The starting design is a 63-residue minibinder, two helices joined by a short loop, and the model cannot place it on the target with any confidence. That target is a cupin domain-containing protein from Bacteroidota, possibly just one domain of it.

Target sequence: MSKFLKNLCSQERNISLNSQFKITTLLFLCLMGCKNKTTIPDPLQAGWNNQSVCVVVEDNPKIRVLKCTFPPGVGHERHYHAAHFGYTIKGSKFRIKDTTGTREIDVPTGTEFYNEGIEWHEVLNIGDSIAEFLIIEPKTNSDK

Starting binder: GGGEEEEYTLRTMLLFFLLHMAIAEYIRRTVRRYYRRRGYSRREAEEAAQATIMAVALLFLLL

Nothing here is measured in a lab: the structures are computed, and each effect is judged by a structure prediction model's interface score. Every variant is made from the best design so far, called the template, and compared with it. All replacements are in the binder.

## Variant 1

Arg32Phe/Phe60Met is predicted to be harmless but no help, so the template stays. The first helix trades a charge for an aromatic ring, and the second trades a ring for a flexible hydrophobic chain. Neither design docks reliably, so there are no contacts to compare.

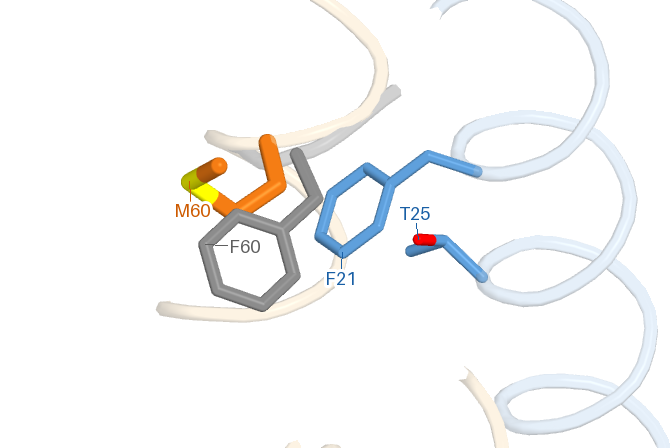
Phe60Met near target Phe21 and Thr25, with the old side chain in gray, the new one in orange and target residues in blue. Each close-up shows one of several predicted models, with close polar atoms joined by dashes; only those that persist from model to model count as bonds in the text.

## Variant 2

Gly39Gln/Leu58Tyr/Leu61Asp is inferior by the score and is dropped. The loop loses a flexible glycine, and the hydrophobic end of the second helix gains a polar ring and a charge. With the pose still uncertain, contacts cannot explain the decline.

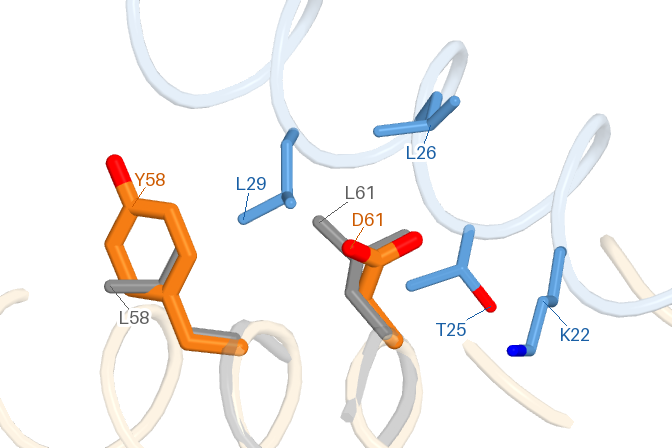
Leu61Asp and Leu58Tyr with target Lys22, Thr25, Leu26 and Leu29.

## Variant 3

With Thr12Arg/Phe17Leu/Arg43Gln the modelled interface improves greatly, and this becomes the template. A well-defined pose now appears. In the first helix, binder Arg12 lies against target Leu17 and hydrogen-bonds to Gln20, while binder Leu17 nestles among target Thr24, Phe28 and Leu31, on a largely hydrophobic helix.

In the second helix, binder Gln43 rests on target Arg78, where the old arginine might have been repelled. Each replacement makes chemical sense, but their shares of the gain cannot be separated.

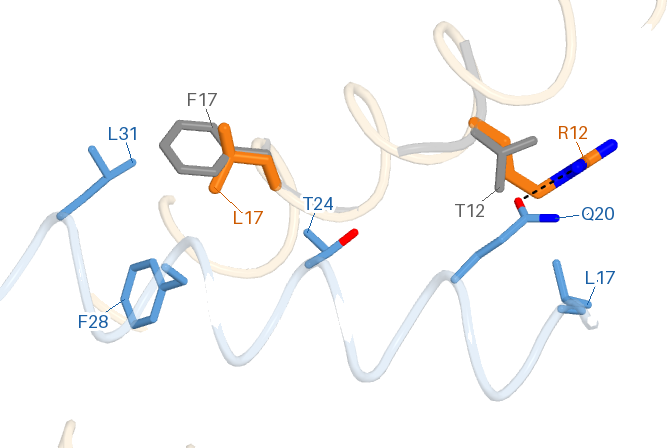
Phe17Leu and Thr12Arg with target Leu17, Gln20, Thr24, Phe28 and Leu31.

## Variant 4

His20Tyr/Arg42Tyr/Ile53Phe is predicted to impair binding severely and is discarded. In the template, binder His20 sits among target Phe21, Thr24, Thr25 and Phe28 and hydrogen-bonds to Thr25. Binder Ile53 also meets Phe28, and binder Arg42 hydrogen-bonds to target Asn50 and Glu77.

The variant no longer docks convincingly. Larger rings at 20 and 53 may crowd the surface around target Phe28, though any of the three replacements could be responsible.

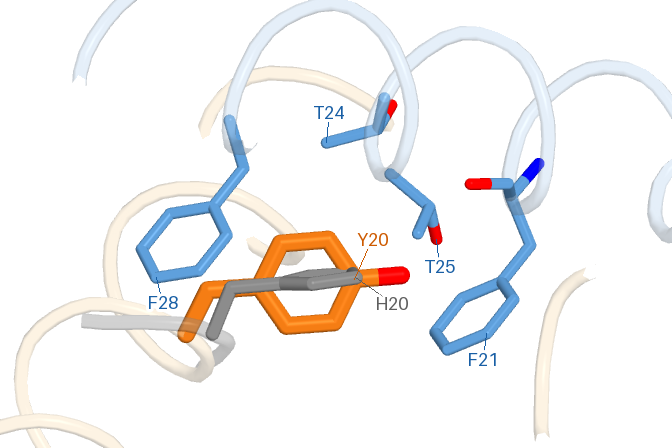
His20Tyr with target Phe21, Thr24, Thr25 and Phe28.

## Variant 5

Predicted affinity is far lower for Leu17Pro/Arg36Gln, so the template stands. The defined pose disappears, and there are two plausible causes. Proline tends to break helices, and it removes the leucine that covers target Thr24, Phe28 and Leu31. Meanwhile binder Arg36 had a hydrogen bond to target Asn49 and a salt bridge to Glu77, and neutral glutamine cannot supply that charge pairing.

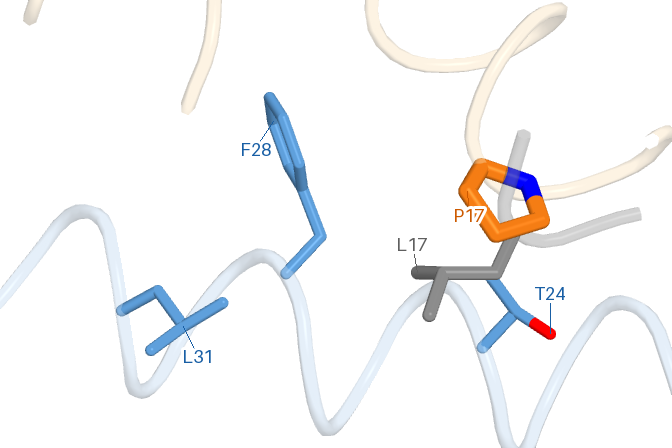
Leu17Pro with target Thr24, Phe28 and Leu31.

## Variant 6

Ile53Leu alone is predicted to be harmful and is not kept. The template's isoleucine, in the second helix, leans on target Phe28, whereas leucine meets Met32 instead. The two side chains have the same size and similar hydrophobicity, so the likely issue is shape: branching close to the backbone seems to fit Phe28 better.

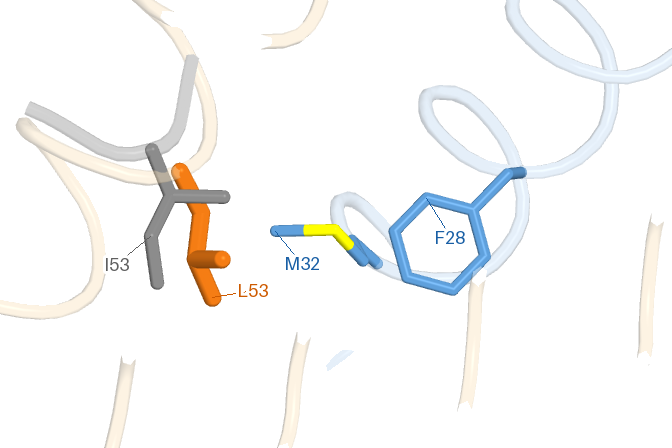
Ile53Leu with target Phe28 and Met32.

## Variant 7

Leu58Val is predicted to be neutral, and the template is unchanged. Binder Leu58 only grazes target Leu29, and the shorter valine makes no lasting contact. Losing that touch has no clear cost, which suggests position 58 is peripheral.

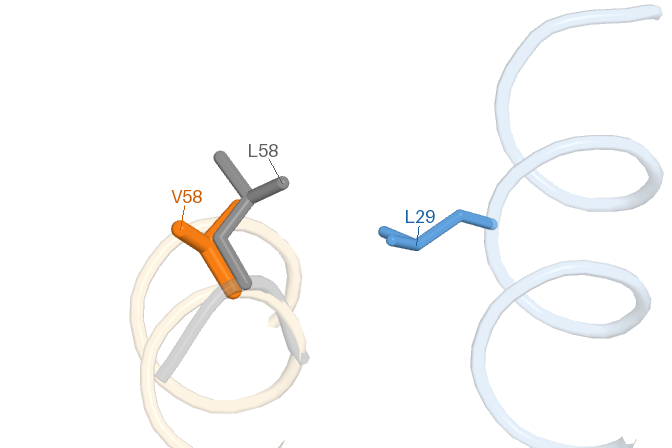
Leu58Val with target Leu29.

## Variant 8

Arg42Glu is far superior by the score and becomes the template. At the start of the second helix, the arginine had hydrogen-bonded to target Asn50 and made a backbone hydrogen bond with target Glu77. Glutamate keeps the backbone bond, loses Asn50 and brings its negative charge near Glu77.

These contacts do not explain the gain. One possibility is that an acid stabilizes the binder itself, since it suits a helix's N-terminal end and offsets the nearby run of arginines.

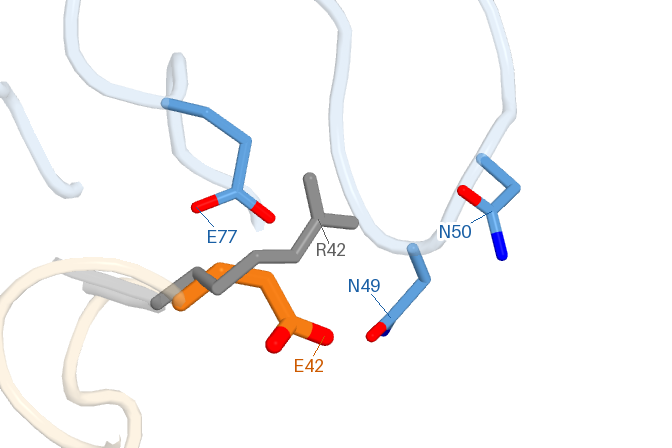
Arg42Glu with target Asn49, Asn50 and Glu77.

## Variant 9

With Arg38Leu the modelled interface deteriorates, so the arginine stays. Binder Arg38, at the end of the first helix, only brushes target Arg95, and leucine has no persistent partner. So small a contact change hardly accounts for the result; a polar side chain may simply suit this spot better.

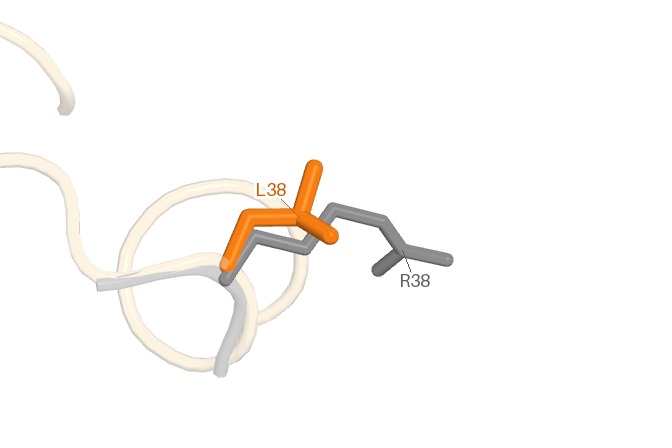
Arg38Leu, with no target residue near enough to be drawn.

## Variant 10

Phe16Val/Glu44Ser/Phe60Leu/Leu62Tyr is predicted to improve binding, and all four replacements are carried forward. Binder Glu44 had formed a salt bridge with target Lys97, but close to the like charge of Glu122. Ser44 instead hydrogen-bonds to target Arg78, Lys97 and Glu122. A small hydroxyl that can both donate and accept plausibly suits this mix of charges.

Binder Val16 keeps target Phe21 and Thr24 but lets go of Gln20. Leu60 stays on target Phe21 and adds a backbone hydrogen bond with Lys22, which Tyr62, like the leucine before it, scarcely reaches. Elsewhere, binder His20 loses target Thr24, while binder Arg38, Gly39 and Tyr40 engage target Arg95. No single replacement can take the credit.

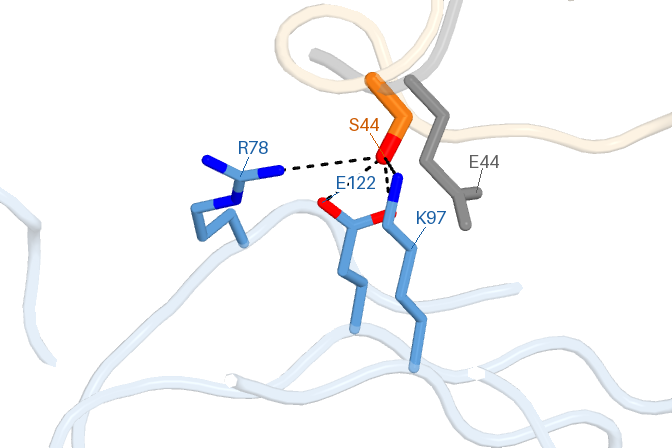
Glu44Ser with target Arg78, Lys97 and Glu122.

## Variant 11

Met21Ala/Glu42Asp/Glu46Arg/Leu60Met is predicted to be very harmful and is rejected. Binder Met21 had pressed against target Phe28, which alanine hardly reaches. Asp42 retains only the backbone bond with target Glu77, and Met60 keeps target Phe21 without the bond to Lys22. Position 46 has no stable partner either way.

Binder Leu17 also loses target Leu31, and binder Ile53 loses target Met32. Thinner hydrophobic packing around Phe28 is a reasonable suspect.

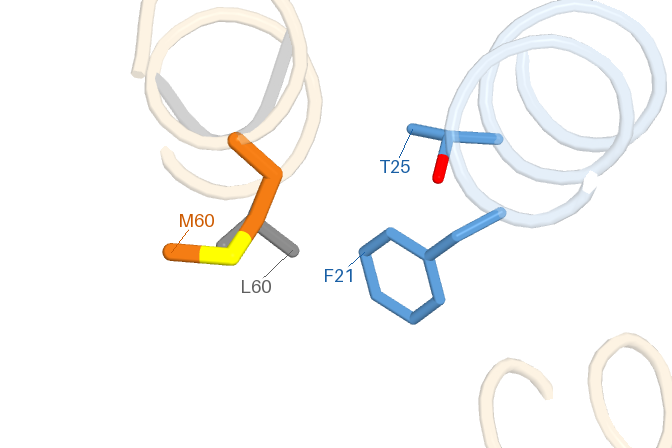
Leu60Met with target Phe21 and Thr25.

## Variant 12

For Thr9Gln/Val16Gln/His20Phe/Ser44Glu, predicted affinity falls sharply, and the template is retained. No dependable pose remains. Binder Thr9 had touched target Gln20, and Val16 had covered target Phe21 and Thr24. Phenylalanine at 20 cannot reproduce the histidine's hydrogen bond to target Thr25, and Glu44 undoes the serine's network.

An earlier template docked with Glu44, so that reversal alone seems unlikely to explain the collapse.

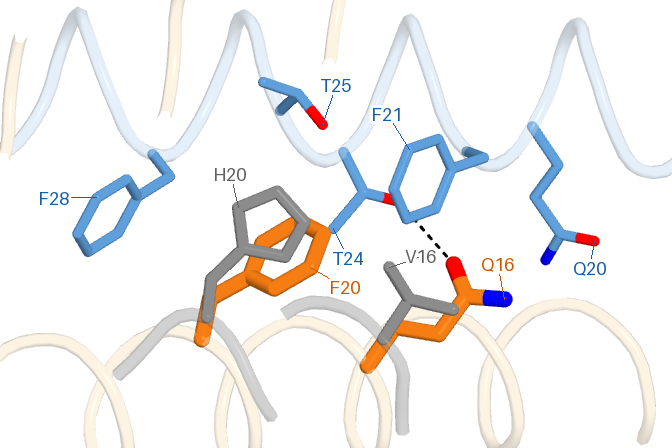
His20Phe and Val16Gln with target Gln20, Phe21, Thr24, Thr25 and Phe28.

## Variant 13

Glu5Asp/Tyr40Phe/Glu47Gln/Leu58His is far inferior by the score and is set aside. In the binder's loop, Tyr40 had rested on target Arg95, whereas Phe40 meets target Asn50. Gln47 gives up the glutamate's salt bridge to target Arg78. Asp5 loses only a faint touch on target Arg13, and His58 still skims target Leu29.

Binder Met54 gains target Met32, but binder His20 loses its packing on Thr25, and the backbone bonds from binder Gly39 and Leu60 vanish. The lost salt bridge and altered loop contacts look the likeliest causes.

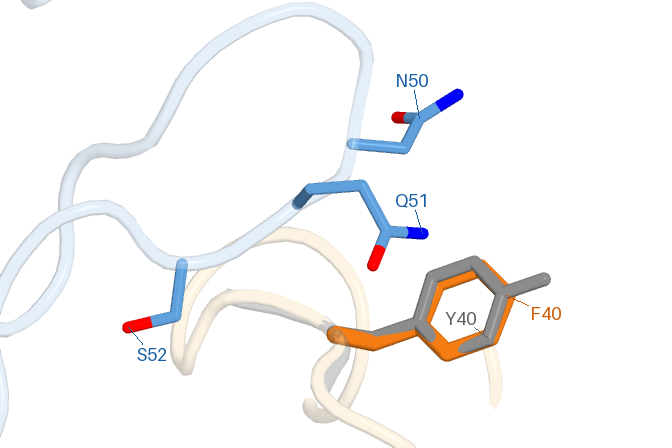
Tyr40Phe with target Asn50, Gln51 and Ser52.

## Variant 14

The modelled interface deteriorates badly with Glu5Met/Tyr40Glu/Leu61Glu, which is also dropped. Met5 finds no regular partner, and Glu40 only grazes target Trp48 and Arg95. Glu61 keeps the leucine's contacts with target Lys22, Thr25 and Leu26, even adding a hydrogen bond to the Leu26 backbone, but it puts a charge against a greasy surface.

Binder Gly39 and Leu60 again lose their backbone bonds, and Glu42 stops packing against target Glu77. Both changes to Tyr40 accompany a loosened hold on target Arg95, though neither is tested alone.

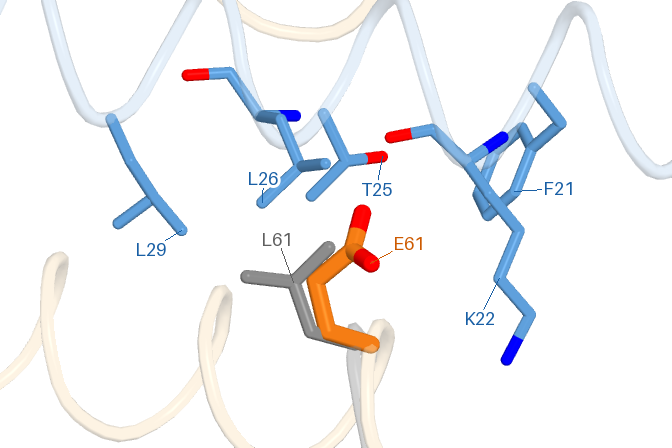
Leu61Glu with target Phe21, Lys22, Thr25, Leu26 and Leu29.

## Variant 15

Arg38Trp/Glu42Ala/Gln43Arg/Leu63Glu is predicted to impair binding heavily and is not adopted. The pose shifts. Trp38 gives up the backbone bond with target Arg95 and just reaches Gln51, while Ala42 moves from target Glu77 to Gln45. Arg43 leaves target Arg78 for a salt bridge with Glu77 and a backbone bond with Gln45. Position 63 stays marginal.

Binder Arg36 loses both target Asn49 and Glu77, and binder Gly39 loses Arg95. New contacts with target Asn50 and Ser52 evidently do not compensate.

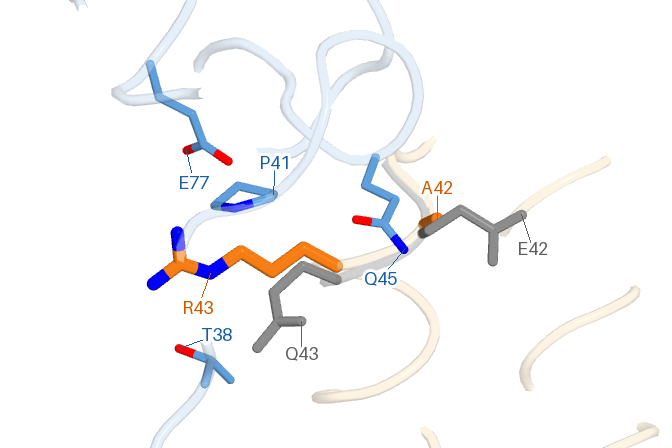
Gln43Arg and Glu42Ala with target Thr38, Pro41, Gln45 and Glu77.

## Variant 16

Arg38Asp/Ser44Lys/Leu63Lys has much lower predicted affinity, so the template holds. The model can no longer settle on a pose. Lysine at 44 would bring a long, positive side chain beside target Arg78 and Lys97, a plausible source of repulsion. However, binder Arg38, whose replacement alone was already unfavorable, changes too. Binder Leu63 had only a glancing contact with target Lys22.

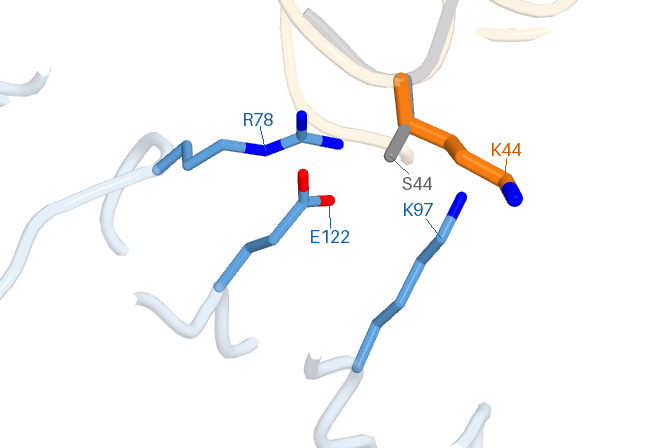
Ser44Lys with target Arg78, Lys97 and Glu122.

## Variant 17

Gln50His/Leu58Thr is predicted to be helpful and becomes the template. Binder Gln50 had hardly reached target Met32, whereas His50 lies against target Lys35, in the loop beyond the hydrophobic helix. Thr58, like leucine, merely brushes target Leu29.

Binder Met54 now packs against target Met32, and binder Leu61 against Leu29. The second helix appears to seat more fully, though either replacement could be the cause.

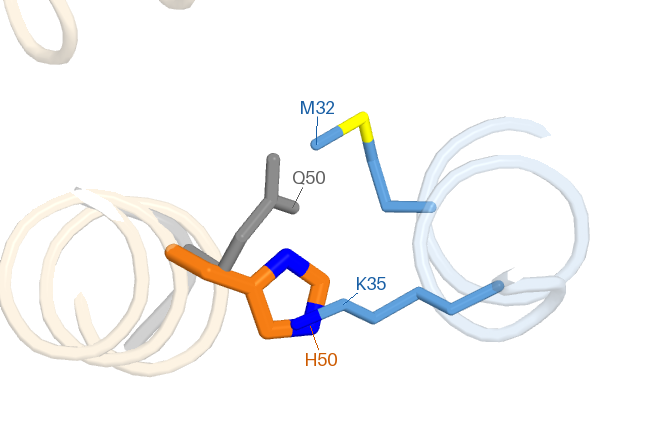
Gln50His with target Met32 and Lys35.

## Variant 18

Glu42Asp on its own is predicted to be harmless, with no clear gain, so glutamate stays. Aspartate keeps the backbone hydrogen bond with target Glu77, losing both the side-chain packing and the close approach of like charges. Either acid seems to serve, which suggests that the other replacements drove the decline in variant 11.

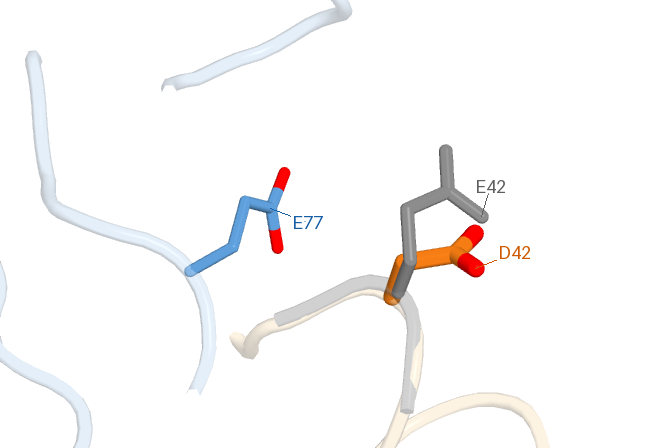
Glu42Asp with target Glu77.

## Variant 19

Val16His is inferior by the score and is not kept. Histidine touches target Phe21 and Thr24 just as valine does, so the partners alone do not explain the result. A polar ring probably suits this hydrophobic patch less well than a compact nonpolar group.

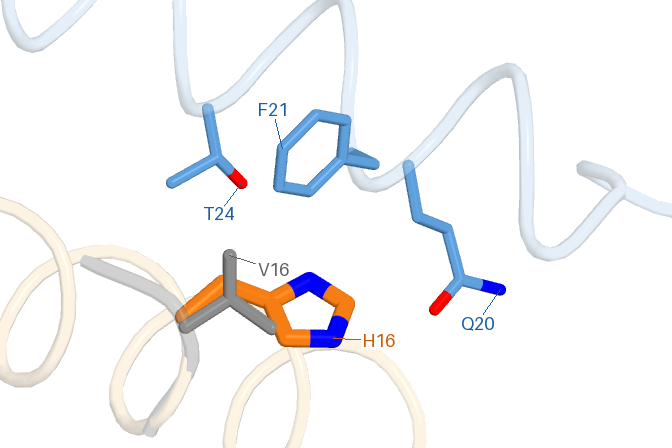
Val16His with target Gln20, Phe21 and Thr24.

## The final design and what the target wants

The best design overall is variant 17, which also carries the replacements from variants 3, 8 and 10. It is far superior to the start by the score, and its interface is confidently predicted.

Final binder: GGGEEEEYTLRRMLLVLLLHMAIAEYIRRTVRRYYRRRGYSEQSAEEAAHATIMAVATLLLYL

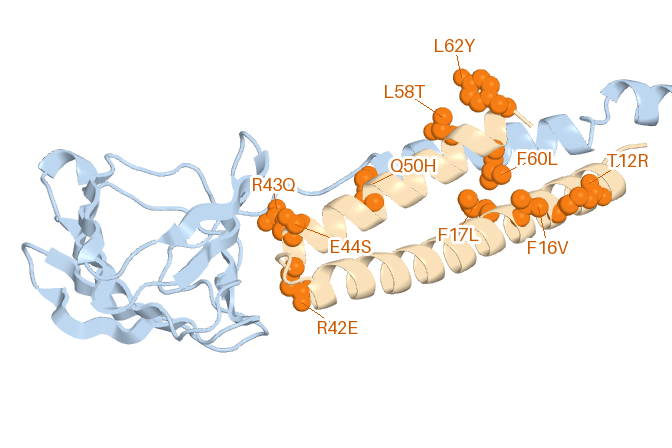
The whole final complex, with the target in pale blue, the binder in pale orange and side chains that differ from the start as orange spheres.

The predictions favor a binder whose two helices grip the target's hydrophobic helix, especially Phe21 and Phe28. Binder Met13, Val16, Leu17, Met21 and Ala24 supply nonpolar surface from the first helix, and Ile53, Met54, Ala57, Leu60 and Leu61 from the second. Single replacements support valine over histidine at 16 and isoleucine over leucine at 53. Binder Arg12 and His20 add hydrogen bonds to target Gln20 and Thr25, and His50 extends the contact to target Lys35.

Around the binder's loop, the predictions favor well-matched polar groups: Arg36 for target Glu77, Tyr40 against target Arg95, neutral Gln43 and acidic Glu47 for target Arg78, and small hydroxyls at 41 and 44 near target Glu122. Position 42 prefers an acid to arginine and position 38 prefers arginine to leucine, although contacts explain neither preference.

The modelled results argue against proline at binder position 17, larger rings at 20, a short side chain at 21, loss of Tyr40, positive charge at 43 or 44, and an acid at 61. These cautions come from combined replacements, so each is less certain than a result from a single change.